# Mutating a nanobody against a DUF427 protein

The target is a DUF427 domain-containing protein from Oceanospirillales.

Target sequence: MQNARITLHPNQQRIQVQVDGILLADSTNTLELREHGYPPRHYFPREDVRMDLLTVSETTTYCPFKGRTLYFSLGESLDIAWSYVEPVEGMEAIAGRMVFYEDVSE

Starting nanobody (the binder, numbered sequentially along its chain): EVQLVESGGGVVQPGRSLRLSCAASGFTISSYHMHWVRQAPGKGLEWIGNIFRKGSTEYNPSLKSLVTISRDDSTNTLYLQMNSLRAEDTAIYYCARGPPEGLYGGYWGKGTLVTVSS

A model of the two together, with the target as the first chain:
């Protein structure tokens, strides 16, 4: 479910994420989440992400509009990514997708 | 015990600048993503921006040209610089520990009131 606060936009443009010089994500199939008052963010399918390089963190957070998250680290670069593993009703399309804190490049 | 204490609020004239401080204790601020959030009278919470653990910043697009977040790791203090203040910037300003996506969780200060008035 989309509402006036949050909209989801399929994206066919190539989006890449590098952290510490490592290409962690490369996709032409992101969902661009637009939320009022925040920069847009790309949500990556896990198959387009080097999940083998990431470790799950003990950090968790909750957003009443999107759900509960787990965080992921790249070596000593702690909590550089997150995923809504328990999205709220209406946000099922983002479930399990990966989001990165670092700037995303095209 | 994790504690965040905002200071530097008060009455300020339109067009002036103001720097708010947030003193953190019980944790090292450079180990966490830190945020500034505000709430204007009668309005909901508005995220201002964050500073990442490595020092880069990210801002609410509607506020990006007016604000700067910084921190001083040696004093464990977070700062919000606000420029060209307007009456609509009147709000309680909070600092918080946690990612932007989780504004309803994490650790928050009690806030500091900024009133922009002639």
């Amino acid at each position: 479910m989309q509402n006036a606060r949050i909209t989801l936009h399929p994206n066919q443009q190539r989006i890449q994420v590098q952290v510490d010089g490592i290409l962690l994500a490369d996709s032409t199939n992101t969902l661009e989440l637009r939320e009022h008052g925040y920069p847009p963010r790309h949500y990556f399918p896990r198959e387009d992400v080097r999940m083998d390089l990431l470790t799950v963190s003990e950090t968790t957070t909750y957003c009443p509009f999107k759900g509960r998250t787990l965080y992921f680290s790249l070596g000593e670069s702690l909590d550089i990514a997150w995923s809504y593993v328990e999205p709220v009703e209406g946000m099922e399309a983002i479930a399990g997708r990966m989001v990165f804190y670092e700037d995303v490049s095209e | 015990e994790v504690q965040l204490v905002e200071s530097g609020g008060g009455v300020v004239q339109p067009g002036r600048s103001l720097r708010l401080s947030c003193a953190a204790s019980g944790f090292t601020i450079s180990s966490y993503h830190m945020h500034w959030v505000r709430q204007a009278p009668g309005k909901g919470l508005e995220w201002i921006g964050n500073i990442f653990r490595k020092g880069s910043t990210e801002y609410n697009p509607s506020l990006k040209s007016l604000v700067t977040i910084s921190r001083d790791d040696s004093t464990n203090t977070l700062y919000l610089q606000m420029n060209s203040l307007r009456a609509e910037d009147t709000a309680i300003y909070y600092c918080a520990r946690g990612p932007p996506e989780g504004l309803y969780g994490g650790y928050w200060g009690k806030g500091t009131l900024v009133t922009v008035s002639s």

Every structure and binding outcome here is a computed prediction, not a laboratory measurement.

## Step 1: F52G

Binder F52, in CDR2, rests against target Y101. Replacing it with glycine is predicted to boost binding greatly, and the mutation is kept. G52 makes no lasting contact, but binder H35 now hydrogen-bonds to target Y101 and binder R53 reaches target I80, while a few other contacts lapse. The ring probably obstructed a better fit around Y101.

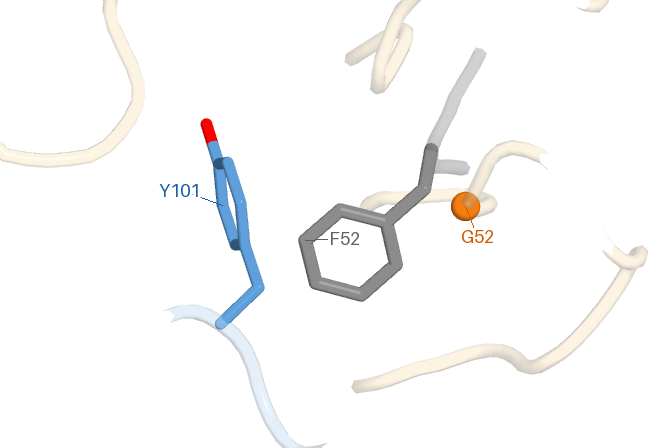
F52G beside target Y101, with the old side chain gray, the new residue orange and the target blue. Here and below, any dashes link polar atoms that lie close in one sampled model; only those that persist from model to model count as bonds in the text.

## Step 2: E58W

Binder E58, in CDR2, forms a salt bridge with target R41 and touches target P39 and E102. With tryptophan here, predicted affinity is far lower than for the best design so far. W58 touches only E102. Losing the charge pair while adding bulk likely outweighs any relief from repulsion between the two glutamates.

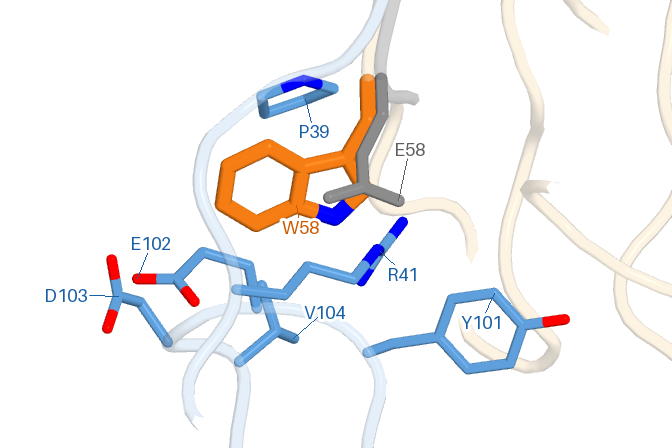
E58W near target P39, R41 and E102.

## Step 3: R53K

In CDR2, binder R53 pairs with target D20, hydrogen-bonds to target S77 and leans on target I80. Lysine leaves predicted affinity about the same, so arginine stays. K53 keeps only the S77 bond, while binder S56 gains one to target D103. Arginine's extra contacts appear replaceable.

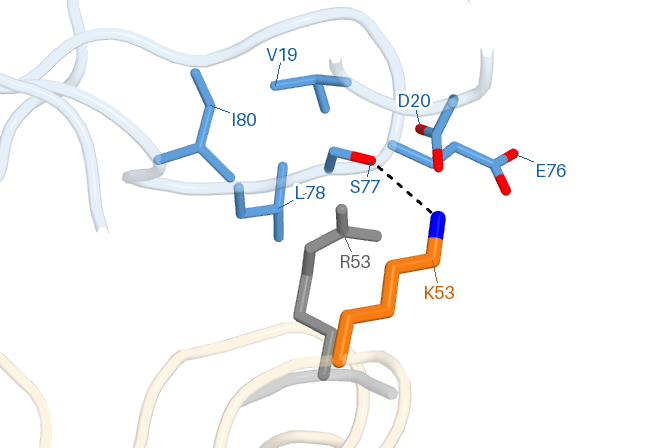
R53K among target D20, S77 and I80.

## Step 4: H33F and G106L

Binder H33, in CDR1, lies against target Y101, while binder G106, in CDR3, grazes target T60 and T61. The predicted effect of the pair is positive, and both are carried forward.

The binder shifts: F33 contacts target D79 and Y101, and L106 has no stable partner. Binder N50 and the G52 backbone take over from H35 in hydrogen-bonding to Y101. The contacts point toward F33, but this step cannot separate the mutations.

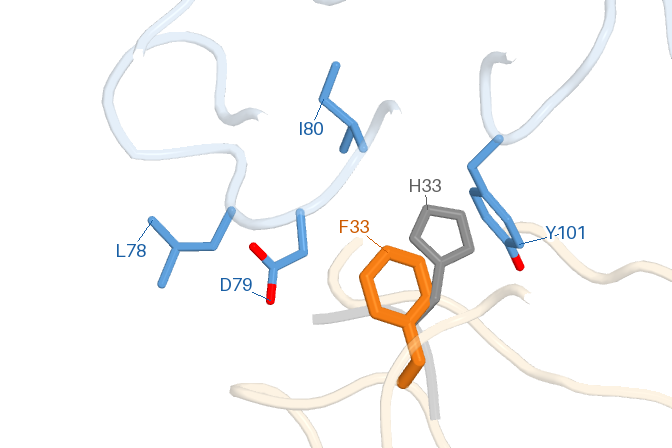
H33F with target D79, I80 and Y101.

## Step 5: F33H

Binder F33, touching target D79 and Y101, reverts to histidine while L106 remains. This is computed to be highly unfavorable. H33 keeps Y101 but loses D79. The reversal isolates position 33 and suggests that a larger, nonpolar ring fills this spot better than a polar imidazole.

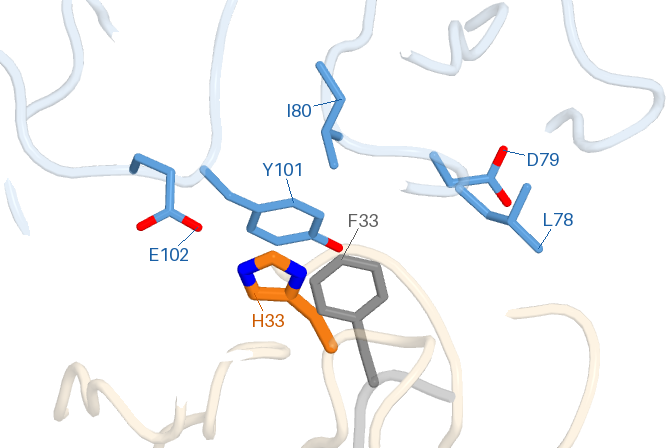
F33H facing target D79, I80 and Y101.

## Step 6: F33Y and G52F

Binder F33 contacts target D79 and Y101, and the binder's G52 backbone hydrogen-bonds to that same tyrosine. Enlarging both is expected to hurt badly. Both new rings touch Y101, but the D79 contact goes, as do the backbone bonds from binder positions 52 and 56. Crowding is plausible, though neither mutation can be blamed alone.

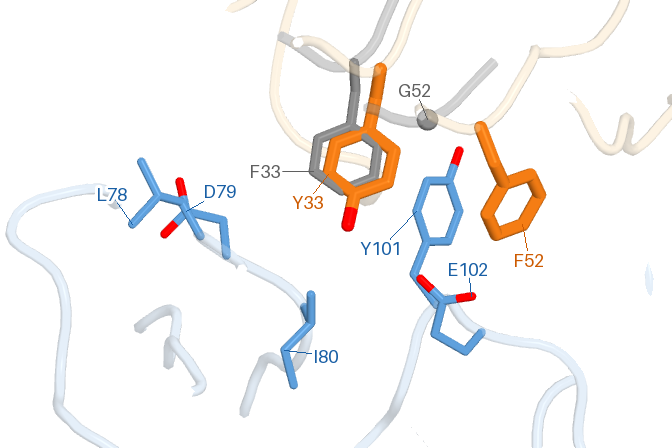
F33Y and G52F around target D79 and Y101.

## Step 7: E101D

Binder E101, in CDR3, makes a salt bridge to target K66 and sits against target Y71, W82 and Y84, hydrogen-bonding to the last. The predicted effect of aspartate is roughly neutral, and it is not adopted. The shorter D101 keeps Y71, W82 and the Y84 bond but loses K66, suggesting that this salt bridge adds little.

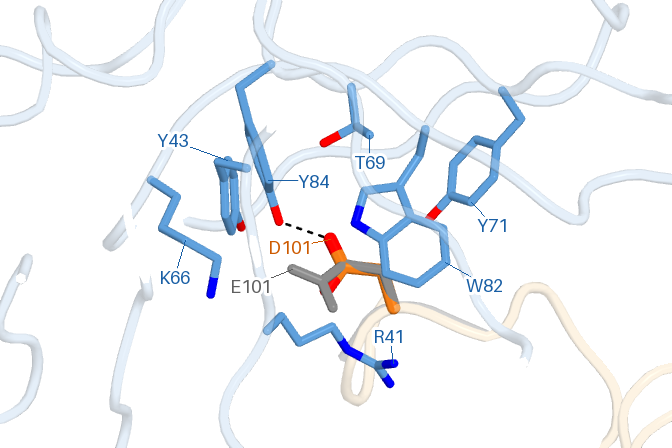
E101D among target K66, Y71, W82 and Y84.

## Step 8: G52T and E58R

Binder G52 and E58 both engage target Y101, and E58 also pairs with target R41. The double mutation is predicted to diminish binding sharply. The variant cannot be placed reliably, so its contacts are unknown. Arginine may repel R41, and branched threonine may crowd Y101.

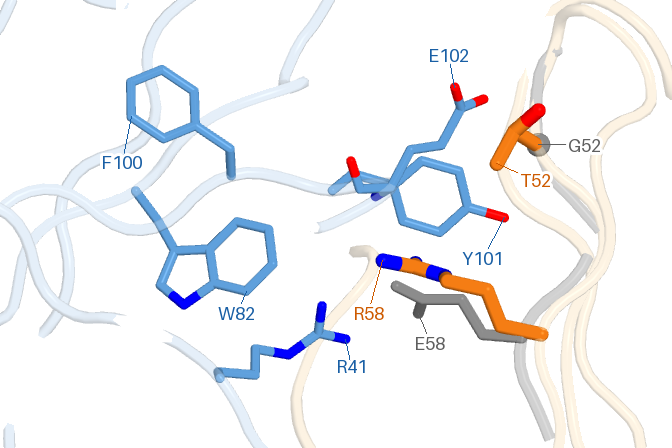
G52T and E58R laid onto the earlier design's pose, near target R41 and Y101.

## Step 9: S56G

Binder S56, in CDR2, hydrogen-bonds to target E102 and, through its backbone, to target Y101. Predicted affinity is lower with glycine. Only the backbone bond survives, and binder Y104 loses target Y62. The missing hydroxyl or a floppier loop could be responsible.

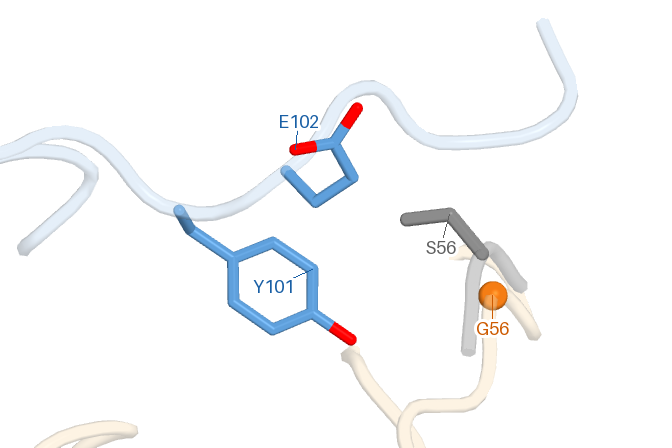
S56G next to target Y101 and E102.

## Step 10: S56Y and E58D

Binder S56 bonds to target Y101 and E102, while binder E58 meets target R41 and Y101. Together these mutations make little predicted difference, and neither is kept. Y56 retains the backbone bond and spreads over target Y101, E102 and D103, perhaps offsetting the lost serine bond. D58 touches target P39 and preserves the R41 salt bridge.

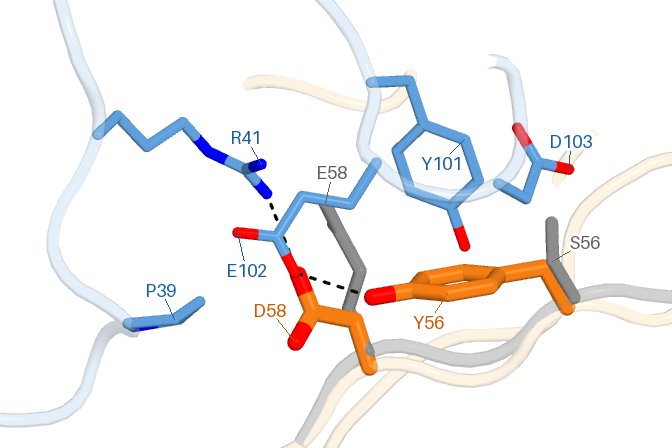
S56Y and E58D with target P39, R41 and Y101 to D103.

## Step 11: E101T

Binder E101 pairs with target K66 amid the target's Y71, W82 and Y84 rings. Threonine is computed to be favorable and joins the best design so far. T101 gives up K66 and Y84, stays against Y71 and W82, and hydrogen-bonds to Y71. A small, neutral hydroxyl residue is probably easier to bury among aromatic rings than a carboxylate.

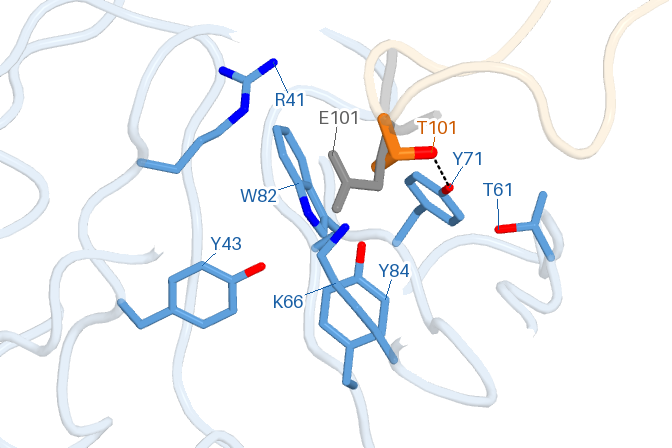
E101T near target K66, Y71, W82 and Y84.

## Step 12: T57E

Binder T57, in CDR2, only brushes target Y101. Predicted binding is essentially unchanged by glutamate, so threonine remains. E57 is just as peripheral, which likely explains why its charge matters little.

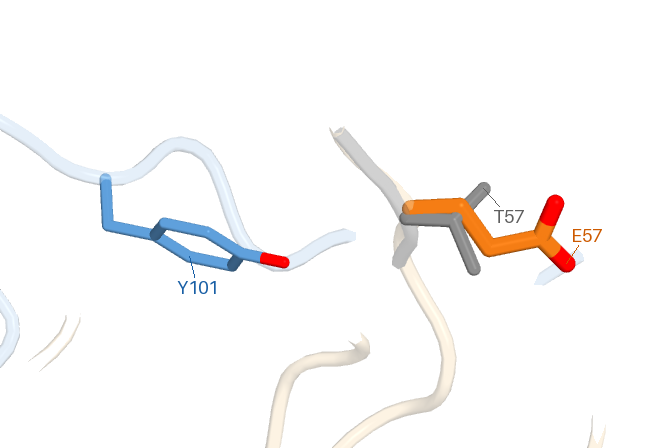
T57E and target Y101.

## Step 13: G52R

Binder G52 offers target Y101 a backbone hydrogen bond. The predicted effect of arginine is negative. R52 forms salt bridges with target D20 and E102 and touches Y101, but the backbone bond disappears. The close approach that glycine allows seems worth more than the added charge pairs.

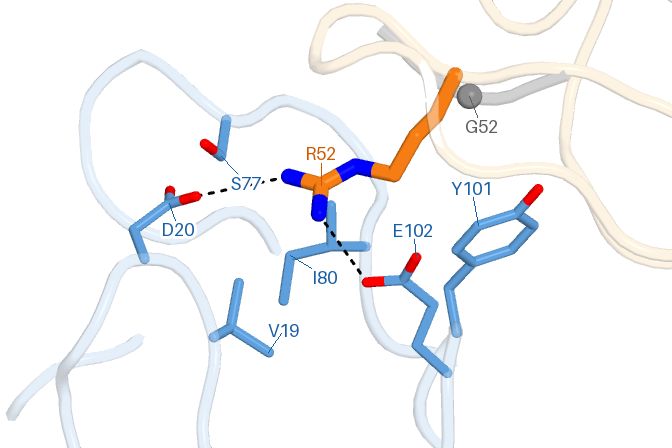
G52R among target D20, Y101 and E102.

## Step 14: P99W

Binder P99, in CDR3, sits against target Y71. Tryptophan is expected to hurt severely. W99 keeps Y71 and adds target T59, T61 and D79, while binder F33 loses a contact with target I80. The contacts do not readily explain so large a drop; proline's rigid ring may help shape the loop.

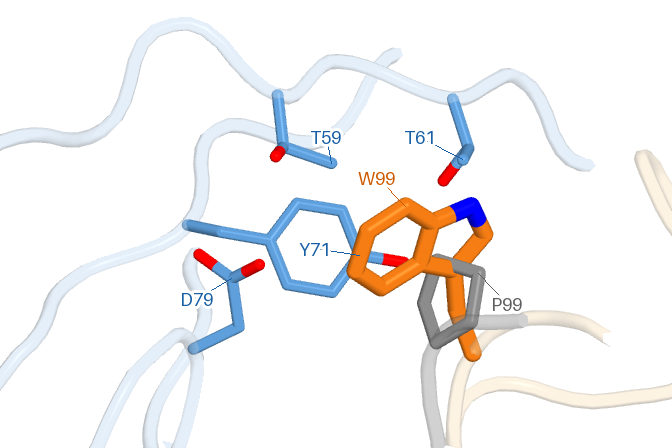
P99W with target T59, T61, Y71 and D79.

## Step 15: T101V

Binder T101 touches target Y71 and W82 and hydrogen-bonds to Y71. Valine is predicted to diminish binding. V101 still meets both rings but cannot make the bond, and binder F33 slips from target I80. Valine has nearly threonine's shape, with a methyl replacing the hydroxyl, so that hydroxyl probably matters.

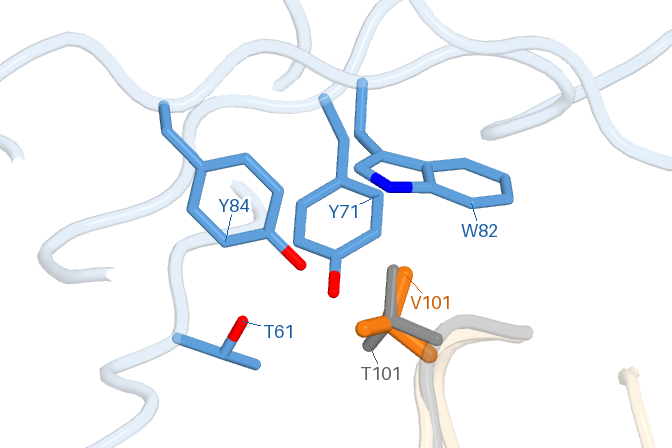
T101V beside target Y71 and W82.

## Step 16: Y104L

In CDR3, binder Y104 covers target C63 and P64. Predicted affinity is much lower with leucine. L104 touches target Y62 instead, and binder T101 loses its bond to target Y71. Aromatic rings stack well on proline, and this one may also hold CDR3 in position.

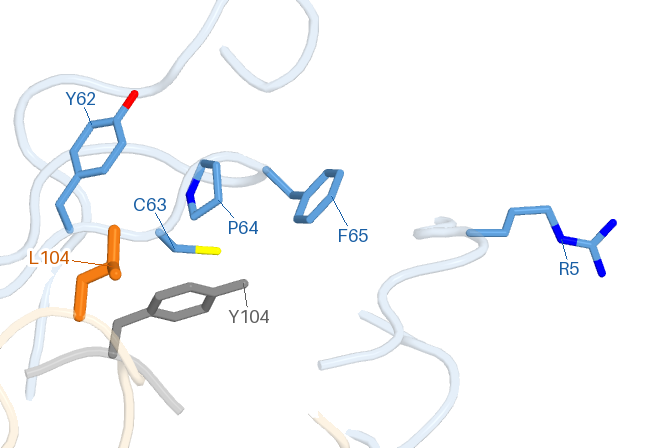
Y104L along target Y62, C63 and P64.

## Step 17: Y59F

Binder Y59, in CDR2, has only glancing contact with target P39. Removing its hydroxyl is computed to be about neutral, and tyrosine is retained. F59 remains marginal, although binder E58 and Y104 pick up target P39 and Y62, respectively. This hydroxyl seems to play little part at the interface.

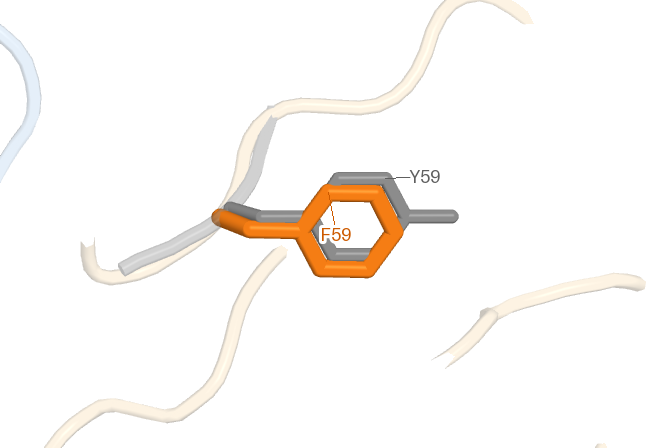
Y59F, with no target residue near enough to draw.

## Step 18: F33L

Binder F33 nestles against target D79, I80 and Y101. The predicted effect of leucine is strongly negative. L33 reaches only Y101. Together with the histidine result, this suggests that the site needs a broad, flat, nonpolar face: neither hydrophobicity nor a ring suffices alone.

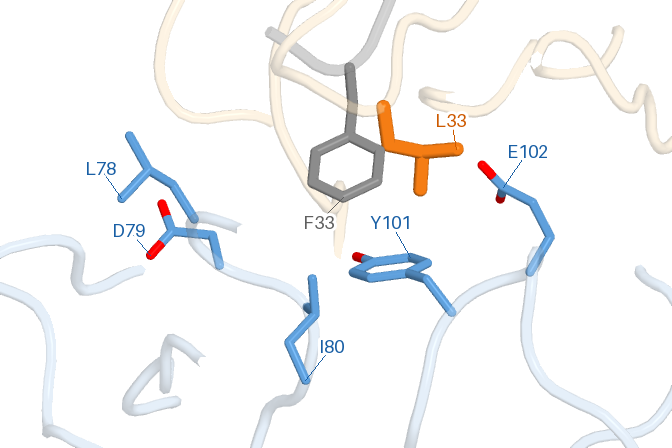
F33L facing target D79, I80 and Y101.

## Step 19: T101I

Binder T101 lies against target W82 and hydrogen-bonds to target Y71. Isoleucine is computed to be unfavorable. Like valine, it touches both rings without the bond, so extra nonpolar bulk apparently cannot replace the hydroxyl.

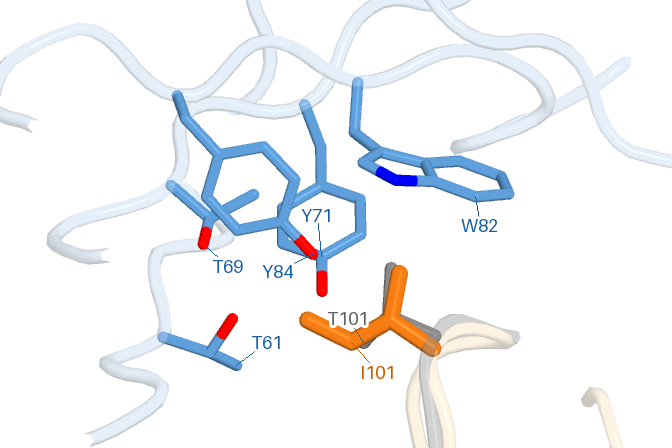
T101I beside target Y71 and W82.

## What this target wants from a binder

The best design overall carries H33F, F52G, E101T and G106L. Its predicted affinity is far higher than the starting nanobody's, and its interface is modelled with confidence.

Final sequence: EVQLVESGGGVVQPGRSLRLSCAASGFTISSYFMHWVRQAPGKGLEWIGNIGRKGSTEYNPSLKSLVTISRDDSTNTLYLQMNSLRAEDTAIYYCARGPPTGLYGLYWGKGTLVTVSS

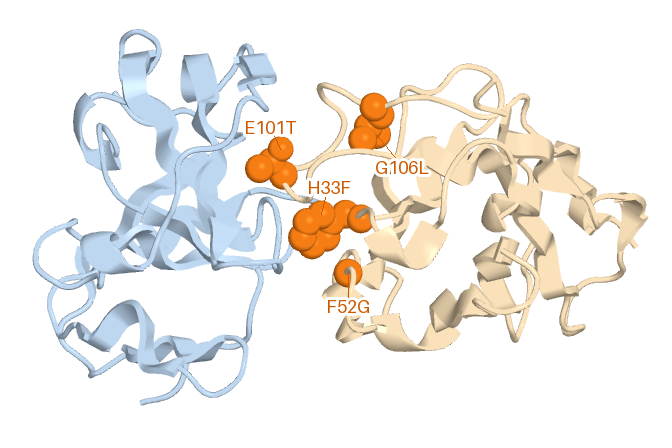
The final complex, with the target pale blue, the binder pale orange and the mutated side chains as orange spheres.

The predictions favor a close fit around target Y101. That means phenylalanine at binder position 33, also covering target D79 and I80, and glycine at 52, with hydrogen bonds from binder N50 and the backbones of G52 and S56. They also favor an acid at binder position 58, opposite target R41.

In CDR3, they favor proline at 99 and threonine at 101 against target Y71, and tyrosine at 104 over target C63 and P64. Binder L106 has no demonstrated benefit of its own, and positions 53, 57 and 59 tolerate the mutations tried.

In the binder, the predictions argue against bulk at 52, histidine or leucine at 33, glycine at 56, losing the acid at 58, tryptophan at 99, and purely aliphatic side chains at 101 or 104. Extra contacts alone do not ensure higher predicted affinity.